# Antibody Fv variants against a CSD domain-containing protein

Target, a CSD domain-containing protein (possibly one domain of it): MSEGTVKWFNKKKNFGFIESEGQEDIFFHGSKIVDHGFFGLQANDRVTFEVRDTPQGRQAVNVKVTGN

Starting Fv: VH: QVQLVQSGAEVKKPGASVKVSCKASGYTFTNYDMHWVRQAPGQGLEWMGYIFIYNGRAKYNEKFRGKATMTSDTSASTAYMELSSLRSDDTAVYYCARSGDNDRAMDYWGQGTTVTVSS VL: DIVMTQSPSTLSASVGDRVTITCKASQDVVELLAWYQQKPGKAPKLLISDGDERASGVPSRFSGSGSGTEFTLTISSLQPDDFATYFCQQLMSTKFTFGQGTKLEIK

The two are predicted to dock like this:
């Protein structure tokens, strides 16, 4: 279980990046958002996520918006 | 309109430090990353690191860890990069560049700051 | 580190020529690649993002293609203003590695 801040989510391309302390920014696909919050995933939302290793590198899955 | 204006050229002796500024205007400063890229004379572009303005956290190319320190002042819409323990091979043009709020490409660049390190 | 290798390193061409510059990544970068143009004494200028999306104000003679590990920048009809150095940059990892550059010179 990792925590981070959504840097942005590009709705047209259906992907985004999360900033997390102590690691590289982490790619996530929109299909891996489990809980996008009331108004949908927004820049600067705080999230929890899990890291999956893929041939393209580390990616976030089970992305869930947390409370502020 | 988006604009990044960097501080002026610097001439330094070995062992000194220098702090380059990059003042942003025309956009919401806290919504973007600010990158620093260097270019030694006659050479290509080399990414040094960035600062995520929203939370103030910097991430560095390992080559520049301990050499470069990236900070910001959100009230002044200004990013800074400090280079310590300057050597002659730190002579280069240093650019700030922002990345967009929905992609990672560096869409606007500062004009560059020439830092010359000589005895 | 993801190594970005451009070819050729120098390209000589005439006005009106169709030119192609190749960028190869040592790892899969999906579509996360940008192209920049740099003229002497100037900052780089973004041409293409995400492998094929032209930045605002970039002439339609510039096009990008590719995905994964191999990308191309094509100028369909070279103009005098296009003689410059071109850089690719991978955007997948937070190392944002640039290619070594391709200098496009007048023949």
């Amino acid at each position: 279980m990792s925590e981070g801040t959504v840097k942005w989510f590009n709705k047209k391309k259906n992907f985004g990046f999360i900033e997390s302390e102590g690691q590289e920014d982490i790619f996530f696909h929109g299909s891996k958002i489990v809980d996008h919050g009331f108004f949908g995933l927004q820049a600067n939302d705080r999230v929890t996520f899990e890291v999956r290793d893929t041939p393209q590198g580390r990616q976030a899955v089970n992305v869930k918006v947390t409370g502020n | 309109q988006v604009q990044l204006v960097q501080s002026g050229a610097e001439v330094k002796k070995p062992g000194a430090s220098v702090k380059v500024s990059c003042k942003a205007s025309g956009y919401t400063f806290t919504n973007y990353d600010m990158h620093w890229v260097r270019q030694a004379p006659g050479q290509g572009l080399e990414w040094m690191g960035y600062i995520f303005i929203y939370n103030g956290r910097a991430k560095y190319n390992e080559k520049f860890r301990g050499k470069a320190t990236m900070t910001s002042d959100t009230s002044a819409s200004t990013a800074y990069m400090e280079l310590s323990s300057l050597r002659s091979d730190d002579t280069a043009v240093y650019y700030c560049a922002r990345s967009g709020d929905n992609d990672r490409a560096m869409d606007y660049w500062g004009q560059g700051t020439t830092v010359t390190v000589s005895s | 580190d993801i190594v970005m290798t451009q070819s050729p390193s120098t390209l000589s061409a005439s006005v009106g020529d169709r030119v192609t510059i190749t960028c190869k990544a040592s790892q899969d970068v999906v579509e996360l690649l940008a192209w920049y143009q740099q003229k002497p004494g100037k900052a780089p200028k973004l041409l293409i993002s995400d492998g094929d999306e032209r930045a605002s104000g970039v002439p339609s003679r510039f096009s990008g293609s590719g995905s994964g590990t191999e990308f191309t920048l094509t100028i369909s009809s070279l103009q005098p203003d296009d003689f410059a150095t071109y850089f690719c940059q991978q955007l997948m990892s937070t190392k944002f590695t640039f290619g070594q550059g391709t200098k496009l010179e007048i023949k």

Numbering is sequential along each chain. Binder residues carry VH or VL, and unprefixed residues are the target's.

The site combined aromatic strand residues (W8, F15, F17, F27), lysines (K7, K12, K13) and an acidic stretch (E19, E21, E24, D25). CDR-H2 faced K7 and the acids, CDR-L2 faced K13, and CDR-H3, CDR-L1 and CDR-L3 covered the aromatics.

All structures and outcomes here were computed, and none was confirmed by experiment. Each mutant was compared with its parent, the best design up to that point.

## VH Y50->R / VL L32->V

Arginine at VH 50 with valine at VL 32 was predicted to weaken binding severely. VH Y50 had hydrogen-bonded to K7 and D25, while VL L32 had rested against F15 and F17. The mutant could not be placed reliably, so its contacts were unknown. Repulsion from K7 and poorer aromatic coverage were both plausible causes.

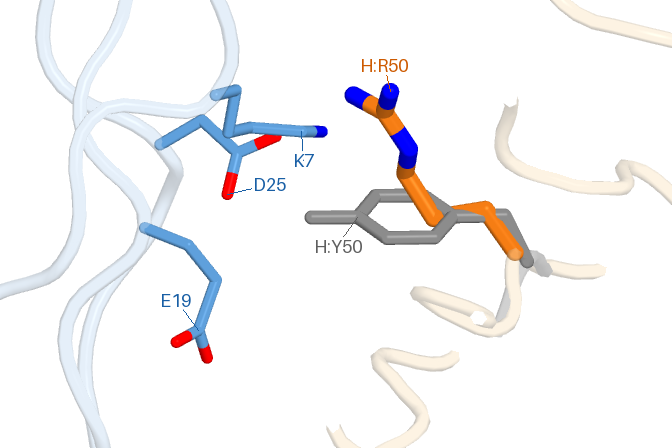
VH Y50->R overlaid on the parent's pose near K7, E19 and D25, with the old side chain gray, the new one orange and target residues blue. Here and below, any dashes link polar atoms that lie close in one sampled model; the discussion ignores those that don't recur across predictions.

## VH R57->K / VH D103->W

This lysine and tryptophan pair was expected to hurt badly. VH R57 had formed salt bridges with E19 and E21, and VH D103 had only grazed W8. No dependable pose emerged. Since lysine preserved the charge, the bulky tryptophan seemed the likelier problem.

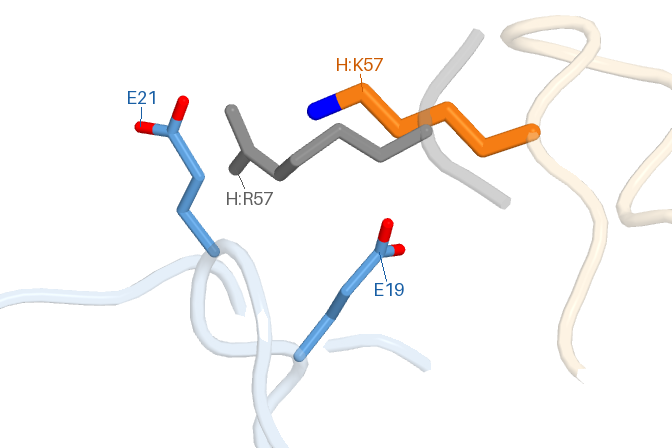
VH R57->K beside E19 and E21.

## VH D103->S / VL E53->D

Serine at VH 103 plus aspartate at VL 53 was predicted to be advantageous, and this mutant became the parent. VL D53 paired with both K12 and K13, where glutamate had reached only K13. VL E31 and VL D52 also gained salt bridges to K13, although some packing was lost elsewhere. VH S103 still barely met W8. Better charge pairing around the lysines may have explained the gain, but neither change was tested alone.

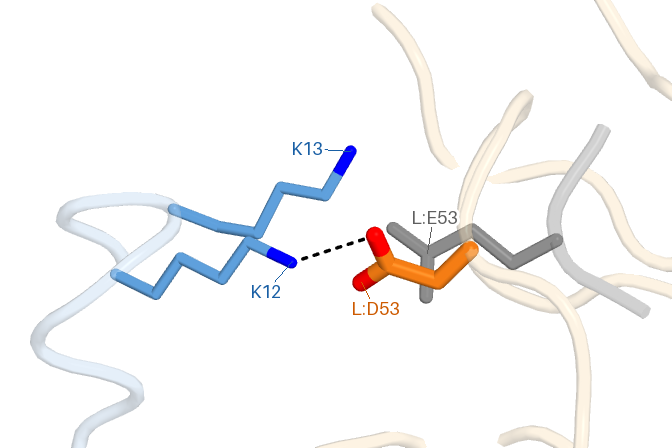
VL E53->D beside K12 and K13.

## VH Y50->K / VL D28->H

Introducing lysine and histidine here was predicted to be very damaging. In the parent, VH Y50 had hydrogen-bonded to D25, and VL D28 to Q56. The mutant's placement was too uncertain to interpret, though the result suggested that nearby D25 was not enough to make VH 50 suit a cation.

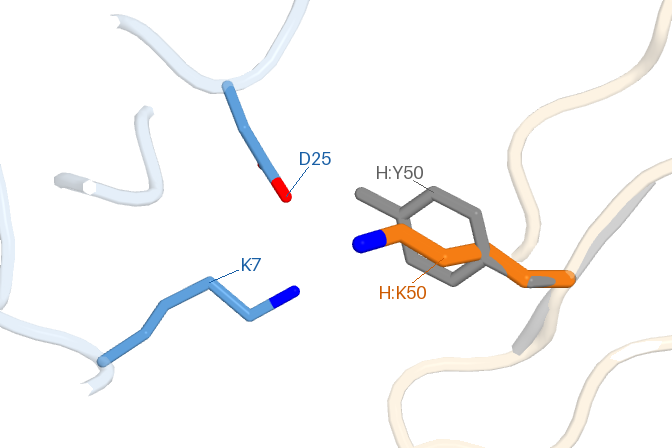
VH Y50->K overlaid on the parent's pose, with K7 and D25.

## VH N55->R / VL L32->R

The two arginines were predicted to be tolerated, with no clear gain, so the parent stayed. VH R55 traded a hydrogen bond to E19 for one to T5 and approached the like-charged R46. VL R32 kept F27 but lost leucine's contacts with F15 and F17. The contacts did not explain why this cost so little.

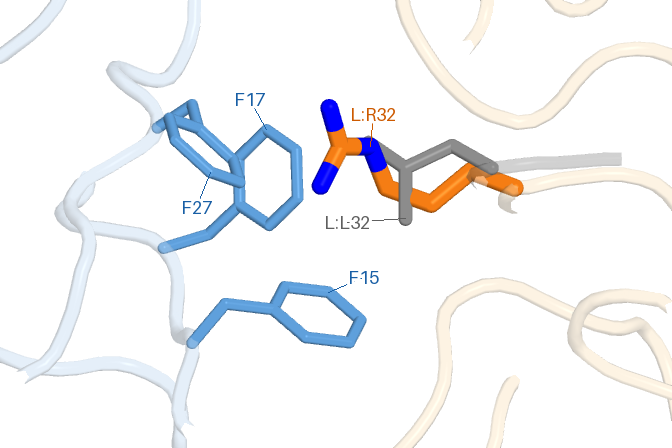
VL L32->R with F15, F17 and F27.

## VL D28->N / VL E31->L

Removing these two CDR-L1 charges was predicted to be harmless but no improvement, and neither change was kept. VL N28 still lay against Q56 without the hydrogen bond, and VL L31 gave up the salt bridge to K13. The CDR-L2 acids probably left that lysine enough partners.

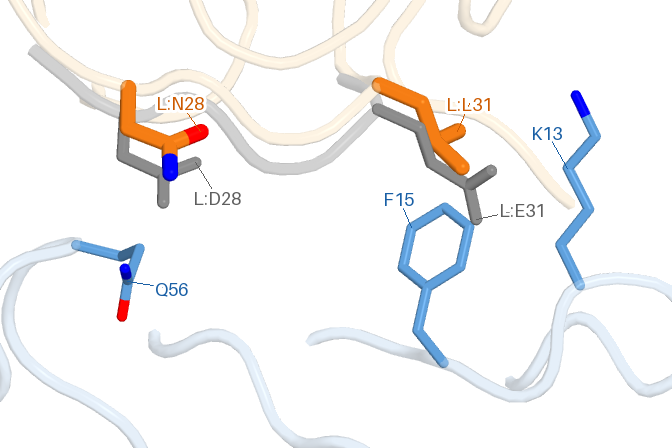
VL D28->N / VL E31->L with K13, F15 and Q56.

## VH G100->N / VL D53->E

A large loss of binding was predicted for asparagine at VH 100 with glutamate restored at VL 53. VH G100 had lightly touched W8, whereas asparagine found no consistent partner. VL E53 kept the K13 salt bridge but lost the one to K12. Glycine may have provided room or a backbone shape that CDR-H3 needed, though this pair could not separate the effects.

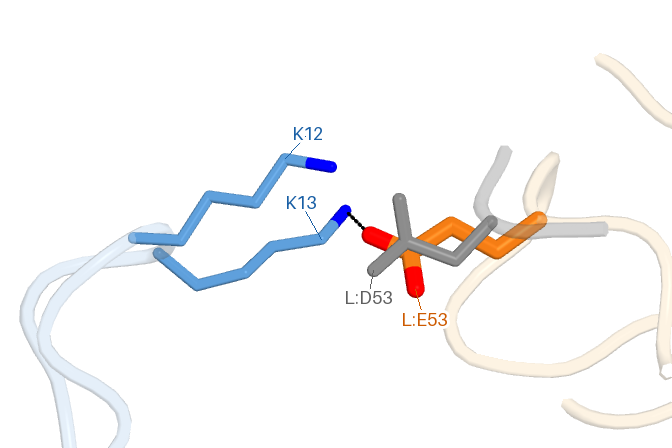
VL D53->E near K12 and K13.

## VH S103->G / VL T94->Y

Glycine in CDR-H3 with tyrosine in CDR-L3 was expected to hurt considerably. VL Y94 stayed against E24 and added a hydrogen bond to the D25 backbone, while VH 103 remained marginal to W8. However, VH N102 lost its hold on N10, and VL M92 left F27. The cost may therefore have come from shifts in neighbouring residues.

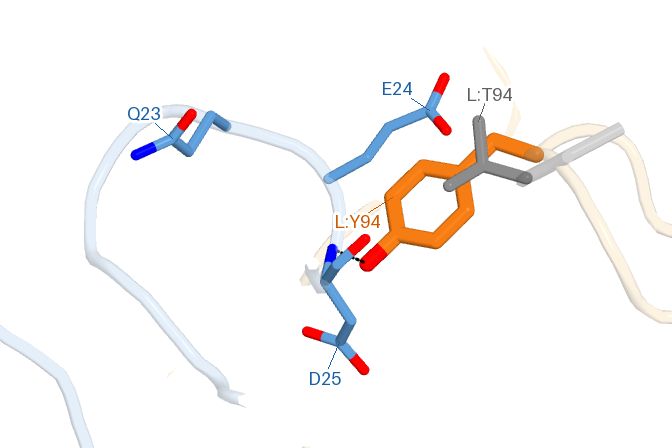
VL T94->Y with Q23, E24 and D25.

## VH Y50->L / VL D28->S

Leucine and serine at these positions were predicted to be highly harmful. The side chains that had hydrogen-bonded to D25 and Q56 were gone, and no trustworthy pose remained. Every replacement of VH Y50 had now fared badly, whereas VL 28 had accepted asparagine. That pointed to the tyrosine, although it was never changed alone.

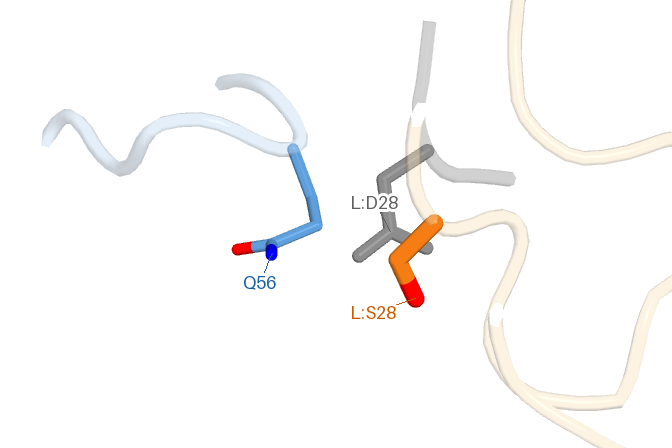
VL D28->S next to Q56.

## VH F52->A / VH S103->W

Alanine at VH 52 with tryptophan at VH 103 was predicted to weaken binding sharply. The VH F52 ring had lain against K7 and E19, a surface that alanine could hardly cover. Tryptophan again occupied a position that had only skimmed W8. Without a reliable pose, lost packing and crowding both remained possible.

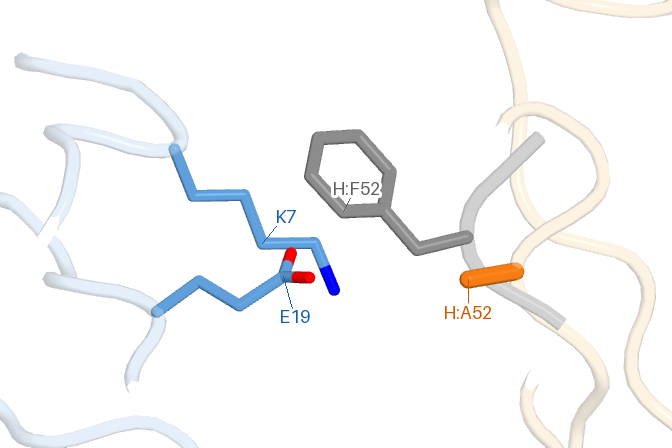
VH F52->A with K7 and E19.

## VH N55->K / VL D53->E

Lysine at VH 55 with glutamate at VL 53 was predicted to strengthen binding, and both were carried forward. VH K55 leaned on T5 in place of the hydrogen bond to E19. VL E53 lay along K12 and K13, with a salt bridge to K12 only. Extra positive charge near the acidic stretch may have helped, though no new salt bridge showed it. The result also made VH G100->N the likelier culprit in its earlier pairing with this glutamate.

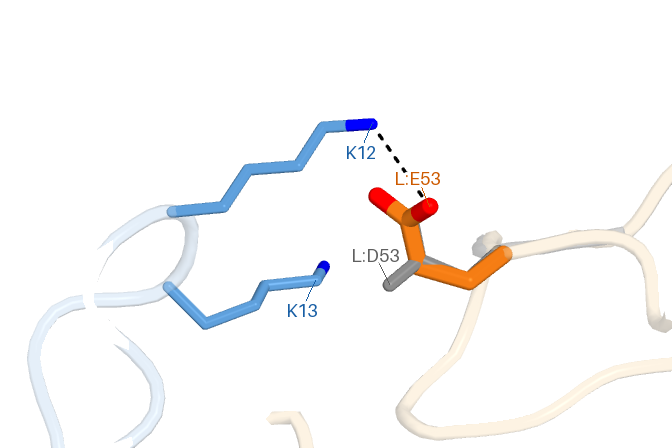
VL D53->E alongside K12 and K13.

## VL L91->F / VL M92->Y

Two aromatics in CDR-L3 were predicted to be strongly damaging. VL F91 made no more of F17 than leucine had. VL Y92 retained methionine's contacts with F27 and Q56 and added a hydrogen bond to the Q56 backbone. VL T94 swapped its E24 hydrogen bond for one to the D25 backbone. These modest differences did not account for so large a drop.

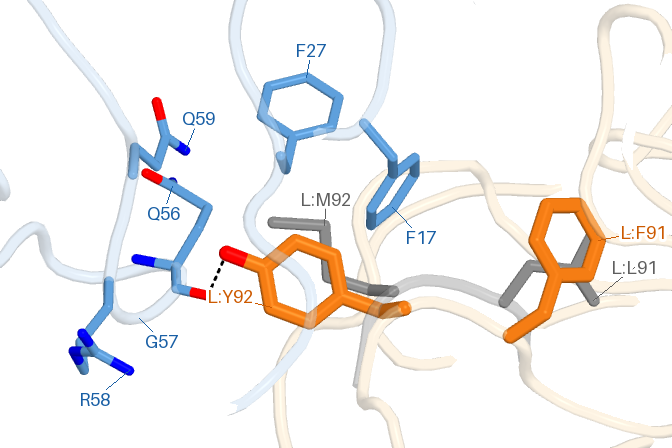
VL L91->F / VL M92->Y with F17, F27 and Q56 through Q59.

## VH R104->K / VL D50->Y

Lysine at VH 104 and tyrosine at VL 50 were expected to hurt greatly. VH K104 kept arginine's contacts with W8, F17 and D25 but put its charge near K7. VL Y50 hydrogen-bonded to N10 instead of K13, and VH G100 lost its backbone hydrogen bond to W8. Charge repulsion and the removal of an acid beside K13 could each have contributed.

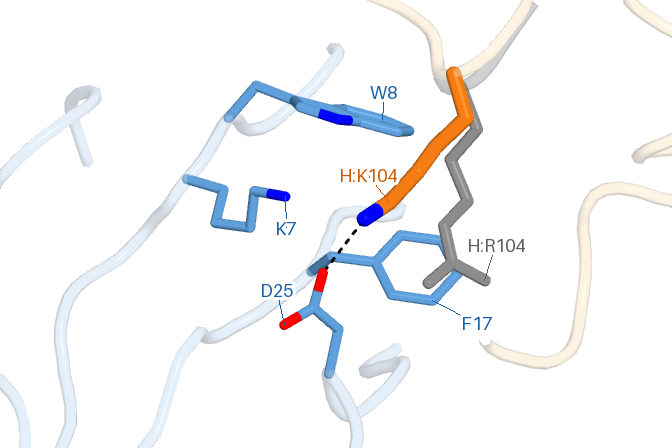
VH R104->K among K7, W8, F17 and D25.

## VH F52->R / VH S103->D

Arginine at VH 52 with aspartate back at VH 103 was predicted to be very harmful. VH R52 gained salt bridges to E19 and D25, but gave up the ring's packing and sat near K7. VH Y50 lost its hydrogen bonds to K7 and D25, while VH D103 only brushed W8. The new ion pairs apparently could not make up for the disruption.

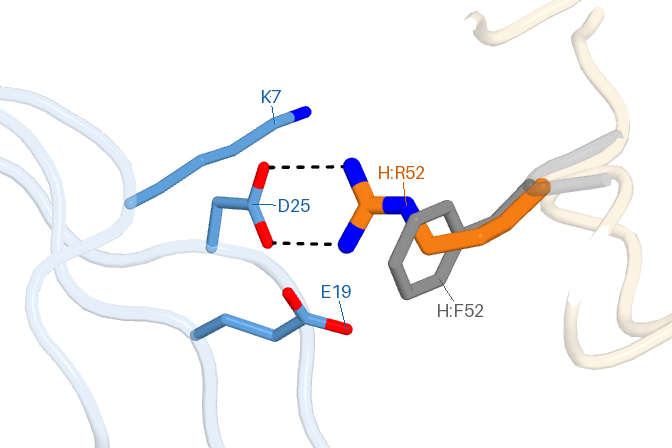
VH F52->R with K7, E19 and D25, the parent overlaid on the mutant's pose.

## VH R57->K / VH K59->L

Lysine at VH 57 with leucine at VH 59 was expected to help, and both were kept. VH K57 retained the E19 salt bridge and took over the hydrogen bonds that VH K59 had made to the S20 and Q23 backbones. VH L59 settled against E24, and VH K55 gained a salt bridge to E19. This rearrangement seemingly outweighed losses that included the bridge from VH R104 to D25. It also cast further suspicion on VH W103 in the earlier VH R57->K mutant.

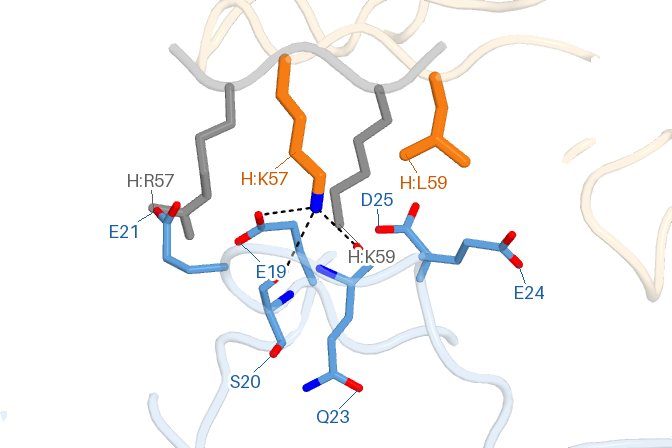
VH R57->K / VH K59->L with E19, S20, E21, Q23, E24 and D25.

## The resulting design and what the target wants

The best design overall carried VH N55->K / VH R57->K / VH K59->L / VH D103->S, with VL back at its starting sequence. It was predicted to bind far better than the start, with moderate confidence in the modelled interface.

Final Fv: VH: QVQLVQSGAEVKKPGASVKVSCKASGYTFTNYDMHWVRQAPGQGLEWMGYIFIYKGKALYNEKFRGKATMTSDTSASTAYMELSSLRSDDTAVYYCARSGDNSRAMDYWGQGTTVTVSS VL: DIVMTQSPSTLSASVGDRVTITCKASQDVVELLAWYQQKPGKAPKLLISDGDERASGVPSRFSGSGSGTEFTLTISSLQPDDFATYFCQQLMSTKFTFGQGTKLEIK

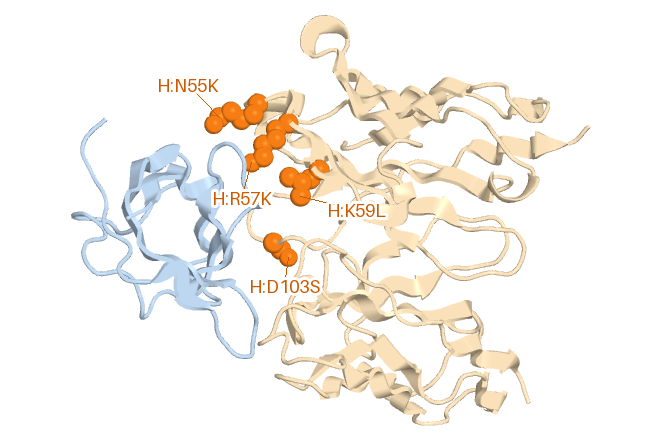
The final complex, with the target pale blue, the binder pale orange and side chains that differ from the start as orange spheres.

The predictions favored aromatics at VH Y50 and VH F52, where K7 lay among acids and paired with VH D33. Along the acidic stretch, they favored lysines at VH 55 and VH 57, with leucine at VH 59. Acids at VL 50, VL 52 and VL 53 suited the K12 and K13 loop. VH R104, VL L32 and VL M92 covered the phenylalanines, and VL T94 met E24. VH G100 and VH N102 held W8 and N10 through backbone hydrogen bonds, beside a small serine at VH 103.

Because changes came in pairs, blame for any one position remained an inference. With that caveat, the predictions argued against replacing VH Y50, VH F52 or VH G100, placing tryptophan at VH 103, adding aromatics to CDR-L3, or combining VH R104->K with VL D50->Y.